# Mutating a nanobody against a DUF3830 family protein

The target was a DUF3830 family protein from a Candidatus Helarchaeota archaeon: MDKIKFITQFGEIVAELKKEWNPKTVEAILKSLPMKYKVILQTWGEEIFFFLPDFDFLKTLGKENAQIELEVGDVAFWPRDPACCIFFGKTPLSKGEKPVAFEPVNVFGRVIQGMDILFQLTNGDLILMETIED

The starting binder was a 118-residue nanobody: QVQLVESGGGLVQPGGSLRLSCVASGFTFDDAFMNWFRQAPGKEREFVAGVFTIIGVTYYADSVKGRFTVSRDDAKNTVYLQMNSLKPEDTGVYYCKREEYRTGDELWGQGTQVTVSS

Predicted complex (target, then binder):
Amino acid sequence: MDKIKFITQFGEIVAELKKEWNPKTVEAILKSLPMKYKVILQTWGEEIFFFLPDFDFLKTLGKENAQIELEVGDVAFWPRDPACCIFFGKTPLSKGEKPVAFEPVNVFGRVIQGMDILFQLTNGDLILMETIED
Amino acid sequence: QVQLVESGGGLVQPGGSLRLSCVASGFTFDDAFMNWFRQAPGKEREFVAGVFTIIGVTYYADSVKGRFTVSRDDAKNTVYLQMNSLKPEDTGVYYCKREEYRTGDELWGQGTQVTVSS
């Protein structure tokens, strides 16, 4: 079982990897780590995203088991740019309390610790994303 | 010399309609979140509705879903807010905001007053 963490000025967010659901996405993300990213906060929803580096293996990854209806805590790969997204509540397309993405995304992780930290992040904050090894 | 200018506000009775315009000058709406906010007297500015221009998806606060519609005319560099079935709680100054997609950089208009009163 593998985990990743997001180190912020407010503490650590830990996510559990969904290796069986989107294995190619998980492999590509792990290959890109460790990485430092700049947060883009959605001012109208409970989602952050950050642009991933311009590696060919990320750019060409595309959709895997992609979906728009998500669960709170989902960590996802957005093929368009590409970007990583963390959903921590309602987004503008939500019909209920669950997040809905603008476009299909590959969910590759689930936040298991530090959800409260996501509510403290602001536009431009730095996040260090890295593996947790045993 | 970039700016956003809102227009179309006014006084309207409950149940009425208004259409607000937000005209951009000095830039185009490429790669942006174009959002409407409103502020009632003594309250904080709140999100109303918007459009993500890259893919054309519109989105709405719960309080206005089904009553308000965002649209755009790229040839005129204009975003619209069609407001139907207006209620007194819709009263406030309505602001257009551009949030640049890649940077998060913000640009606000000066606002247009909407008053819903019997």

Residues are numbered sequentially along each chain, not by an antibody convention. All structures and binding effects here were predicted by computation, and none was measured.

## The site

In the starting model, the binder's CDR1, CDR2 and framework residue Phe47 covered a surface around target Trp44, Trp78 and Phe102. CDR3 reached target Thr43, Phe49, Phe51, Trp78 and Asp81. Each round mutated the current lead, meaning the best design so far.

## Round 1: Ile55 to Lys

Binder Ile55, in CDR2, lay against target Arg80, Phe102 and Glu103. The predicted binding call for Lys was a large loss. No reliable binding arrangement emerged, perhaps because a positive charge was poorly tolerated beside Arg80.

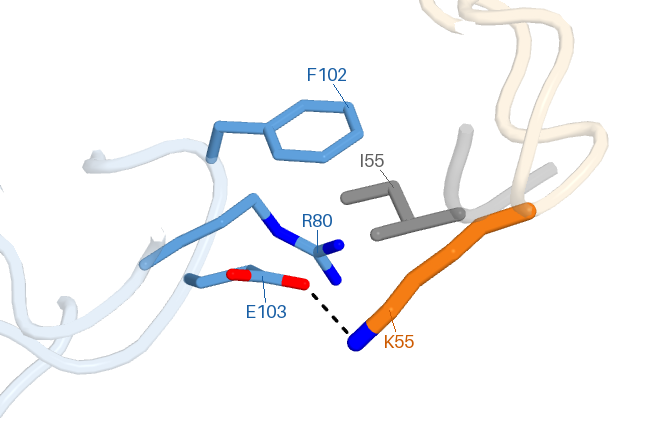
Ile55 to Lys near target Arg80, Phe102 and Glu103, with the old side chain gray, the new one orange and target residues blue. Dashes in these pictures mark polar contacts in a single prediction; the text follows the consensus of the predictions, so the two can differ.

## Round 2: Phe52 to Tyr

Binder Phe52, in CDR2, touched target Trp78 and Phe102. Modelled binding deteriorated with Tyr. The ring kept Phe102 but lost Trp78, suggesting that the added hydroxyl fitted this aromatic surface poorly.

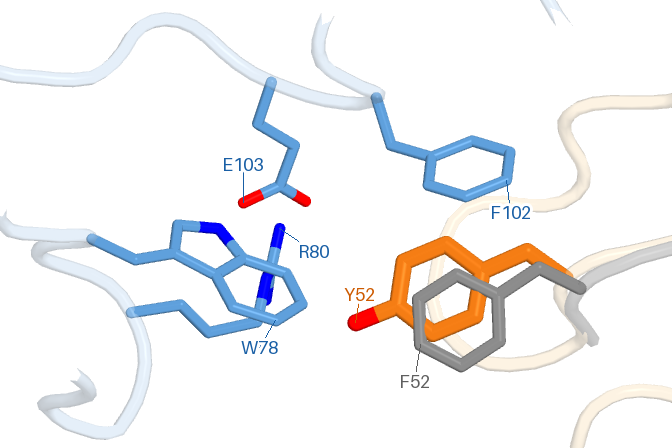
Phe52 to Tyr, with target Trp78 and Phe102.

## Round 3: Arg102 to Lys

Binder Arg102, in CDR3, formed a salt bridge with target Asp81. Lys was predicted to roughly preserve affinity, and the starting design remained the lead. Lys kept the bridge and touched target Phe51, while binder Tyr101 lost target Phe49. Either positive side chain apparently served.

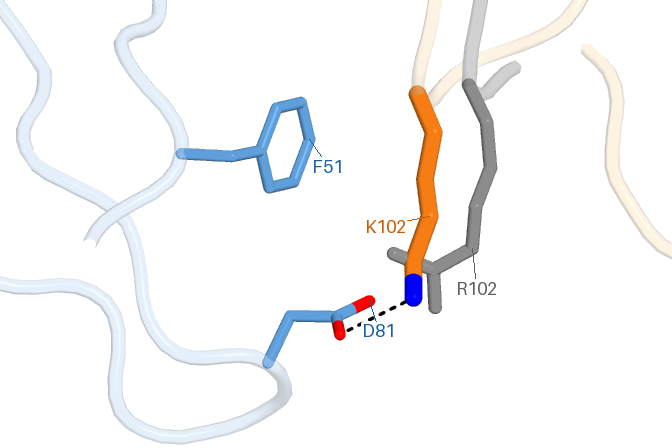
Arg102 to Lys, with target Phe51 and Asp81.

## Round 4: Glu99 to His

Binder Glu99, in CDR3, touched and hydrogen-bonded to target Thr43. Given His, predicted binding rose, and this variant became the current lead. His99 hydrogen-bonded to target Gln42 and Asn123 instead, which probably outweighed losing Thr43 and the contact of binder Phe33 with Gln42.

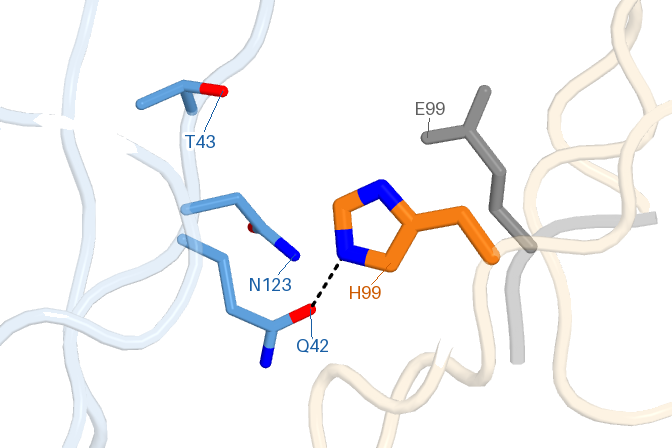
Glu99 to His, with target Gln42, Thr43 and Asn123.

## Round 5: Tyr101 to Val

Binder Tyr101, in CDR3, nestled among target Phe49, Phe51, Trp78 and Asp81, hydrogen-bonding to Asp81 and, through its backbone, to target Gln42. Val was predicted to be highly detrimental. The complex could not be modelled with confidence, plausibly because Val could neither fill the aromatic pocket nor reach Asp81.

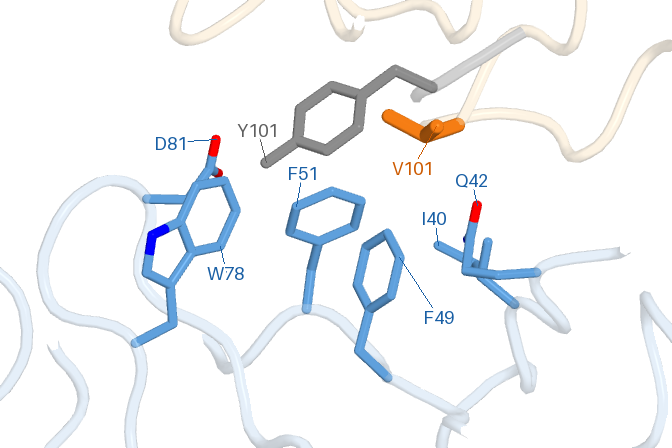
Tyr101 to Val, with target Phe49, Phe51, Trp78 and Asp81.

## Round 6: Glu106 to Gln

Binder Glu106, in CDR3, only grazed target Asn123. The computed call for Gln was a loss of binding. Gln brushed target Thr43 and Asn123, and binder Phe33, Phe47 and Lys97 gained contacts. However, binder Tyr101 lost its backbone hydrogen bond to target Gln42, which may have mattered more.

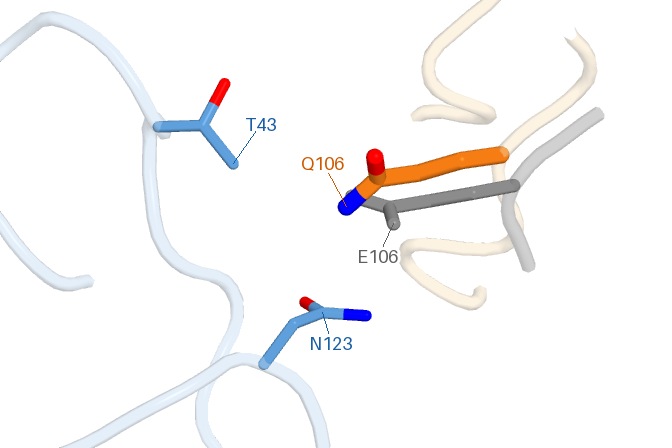
Glu106 to Gln, with target Thr43 and Asn123.

## Round 7: Ile54 to Val, Ile55 to Val and Glu106 to Gln

In the current lead, Ile54 of CDR2 touched target Arg80, Ile55 met target Phe102 and Glu103, and Glu106 skimmed target Asn123. Predicted binding deteriorated after the three mutations.

Val54 scarcely reached Arg80, Val55 lost Phe102, and Gln106 grazed target Thr43. Despite new contacts elsewhere, binder Tyr101 again lost its backbone bond to target Gln42. The cost could not be assigned to any one mutation.

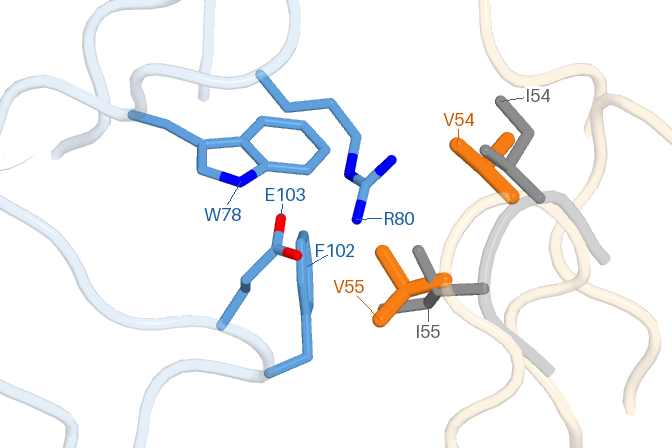
Ile54 to Val and Ile55 to Val, with target Arg80, Phe102 and Glu103.

## Round 8: Arg102 to Asp

Binder Arg102 still paired with target Asp81. Compared with the current lead, Asp was predicted to reduce affinity sharply. No dependable placement was found. Since Lys had been tolerated, the likely cause was replacing a salt bridge with repulsion between negative charges.

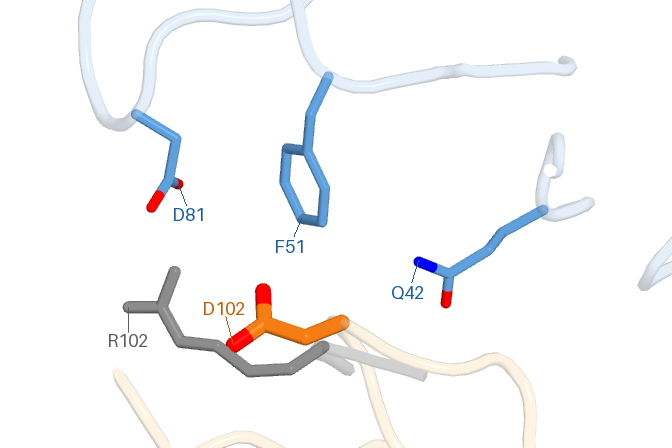
Arg102 to Asp, laid onto the earlier design's pose, with target Gln42, Phe51 and Asp81.

## Round 9: Ile55 to Val

Binder Ile55 rested against target Phe102 and Glu103. Given Val alone, modelled binding dropped. The shorter side chain retained only Glu103, so lost nonpolar contact with Phe102 may have been costly in this particular design.

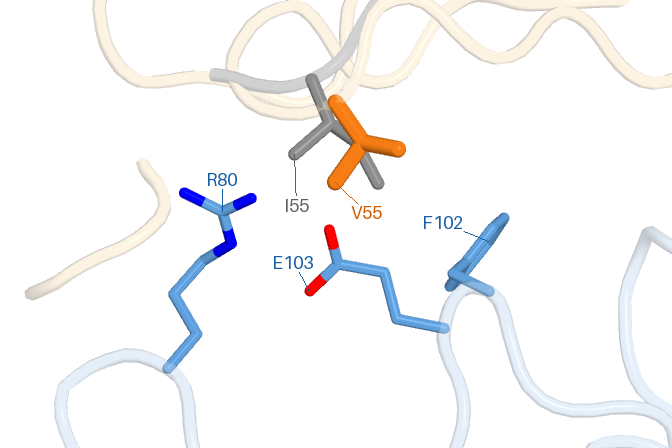
Ile55 to Val, with target Arg80, Phe102 and Glu103.

## Round 10: Val57 to Phe

Binder Val57, in CDR2, sat against target Leu93 and Phe102. Phe was predicted to be severely detrimental to binding. The binder's position became uncertain, possibly because the ring was too bulky for the space.

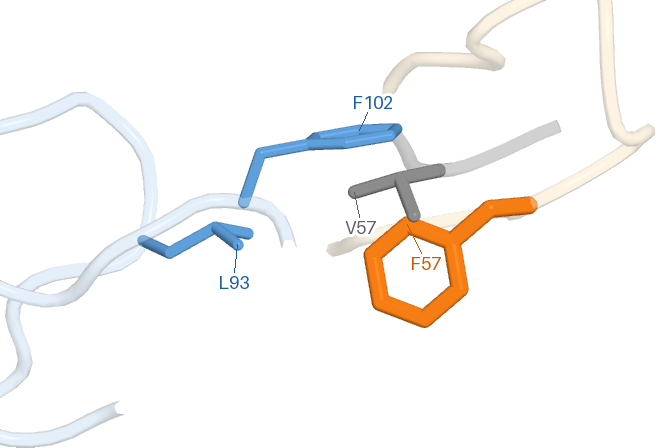
Val57 to Phe, with target Leu93 and Phe102.

## Round 11: Tyr101 to Phe

This mutation removed only the hydroxyl of binder Tyr101, which occupied the aromatic pocket and hydrogen-bonded to target Asp81. The predicted binding call was a large loss.

Phe kept the contacts with target Phe49, Phe51, Trp78 and Asp81, but both the hydrogen bond to Asp81 and the backbone bond to target Gln42 disappeared. Contacts gained elsewhere did not compensate. Filling the pocket therefore seemed insufficient without the hydroxyl to anchor the ring.

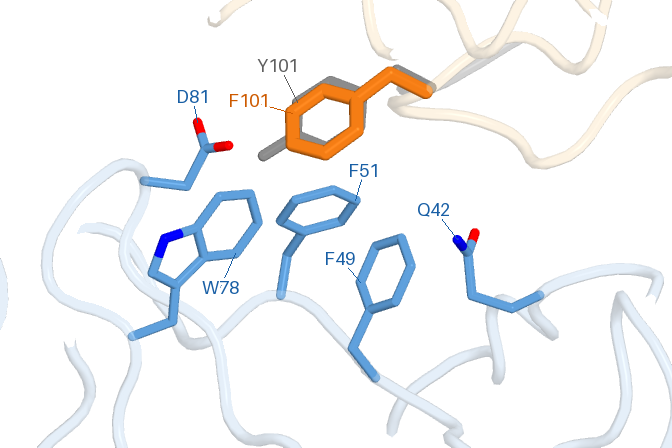
Tyr101 to Phe, with target Gln42, Phe49, Phe51, Trp78 and Asp81.

## Round 12: Ile54 to Leu, Ile55 to Thr and Val57 to Ile

Together, these binder CDR2 residues covered target Arg80, Leu93, Phe102 and Glu103. Computed binding deteriorated greatly after the mutations. No trustworthy complex remained to explain why, though altered shape or the polarity of Thr could have contributed.

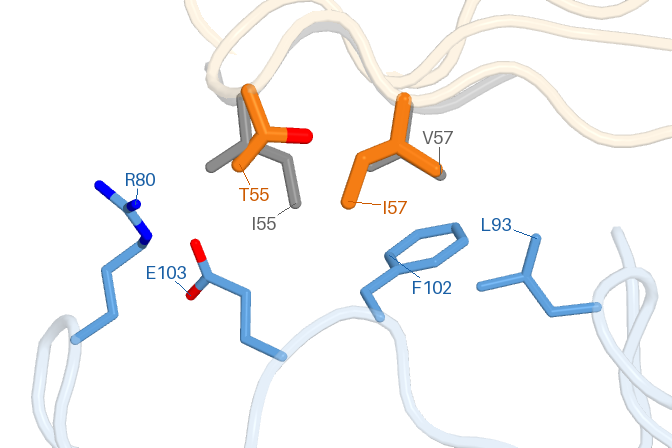
Ile55 to Thr and Val57 to Ile, with target Arg80, Leu93, Phe102 and Glu103.

## Round 13: Gly104 to Ala

Binder Gly104, in CDR3, made a backbone hydrogen bond to target Asn123. Ala was predicted to enhance affinity, and it joined His99 in the current lead. It kept that bond and added contact with target Gln42, although binder Val57 lost target Phe102. The methyl group probably filled a small gap and may also have stiffened the loop.

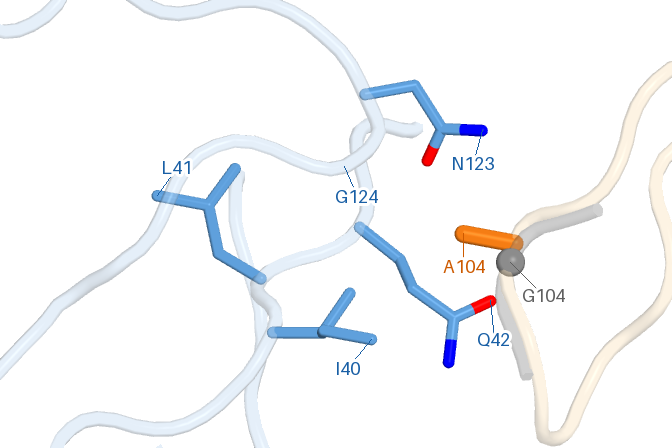
Gly104 to Ala, with target Gln42 and Asn123.

## Round 14: Ala32 to Ser, Ile54 to Val and Ile55 to Val

Binder Ala32, in CDR1, had no persistent target contact, while Ile54 touched target Arg80 and Ile55 touched target Phe102 and Glu103. Given these mutations, predicted binding rose, and all three were carried forward.

Ser32 likewise made no lasting contact, Val54 kept Arg80, and Val55 again lost Phe102, so the contacts did not explain the gain. Unlike in round 7, the valines were accompanied by Ser32, Ala104 and the original Glu106. Their effect may have depended on that context, but no variant isolated the cause.

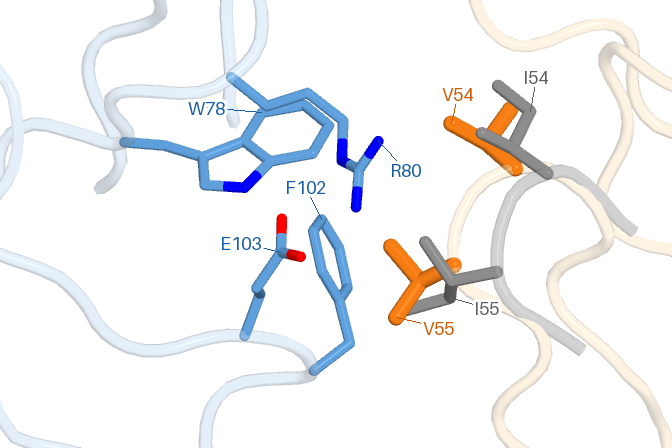
Ile54 to Val and Ile55 to Val, with target Trp78, Arg80, Phe102 and Glu103.

## Round 15: Phe33 to Tyr, Val57 to Ile and Tyr59 to Gly

Binder Phe33, in CDR1, contacted target Trp44, Phe49 and Phe102. In CDR2, Val57 met target Leu93, and Tyr59 lay across target Trp44, Pro92 and Leu93. The combination was predicted to be highly detrimental and was not kept. It gave no convincing bound structure. Removing the Tyr59 ring was a plausible cause, but the other mutations could also have contributed.

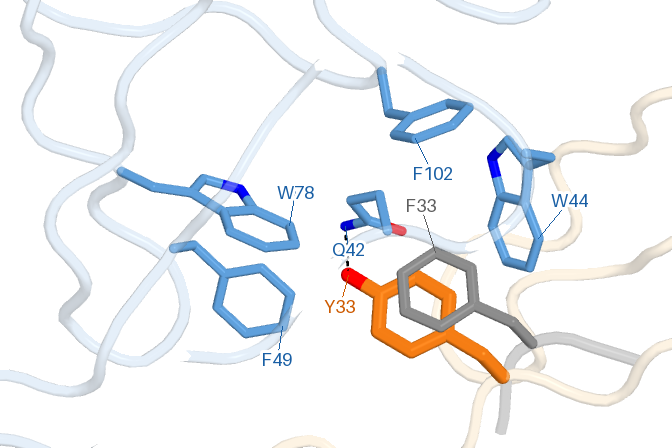
Phe33 to Tyr, with target Trp44, Phe49 and Phe102.

## The resulting design

The best design came from round 14: QVQLVESGGGLVQPGGSLRLSCVASGFTFDDSFMNWFRQAPGKEREFVAGVFTVVGVTYYADSVKGRFTVSRDDAKNTVYLQMNSLKPEDTGVYYCKRHEYRTADELWGQGTQVTVSS

It carried Ala32 to Ser, Ile54 to Val, Ile55 to Val, Glu99 to His and Gly104 to Ala. Its interface was modelled confidently, and its predicted binding was far better than the starting design's.

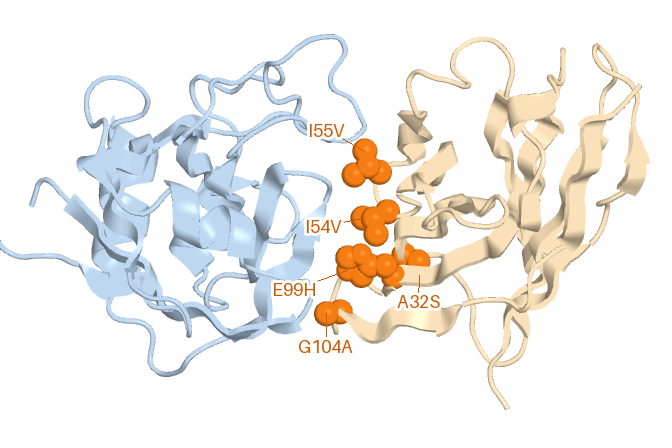
The whole final complex, with the target pale blue, the binder pale orange and side chains that differ from the start as orange spheres.

## What this target wants from a binder

In CDR3, the predictions favored Tyr at binder position 101, with its ring among target Phe49, Phe51 and Trp78 and its hydroxyl available to target Asp81. They also favored a positive residue, Arg or Lys, at position 102 to pair with that same Asp81. Binder His99 and Ala104 suited the polar patch at target Gln42 and Asn123, and Glu was preferred to Gln at 106.

Elsewhere, the favored design retained aromatic residues at binder positions 33, 52 and 59, against the surface around target Trp44, Trp78 and Phe102, although only 52 was tested alone. Positions 54, 55 and 57 held compact aliphatic side chains, with the choice of Ile or Val at 54 and 55 apparently depending on context.

The predictions disfavored Phe or Val at binder position 101, Asp at 102, Lys at 55, Phe at 57 and, less severely, Tyr at 52.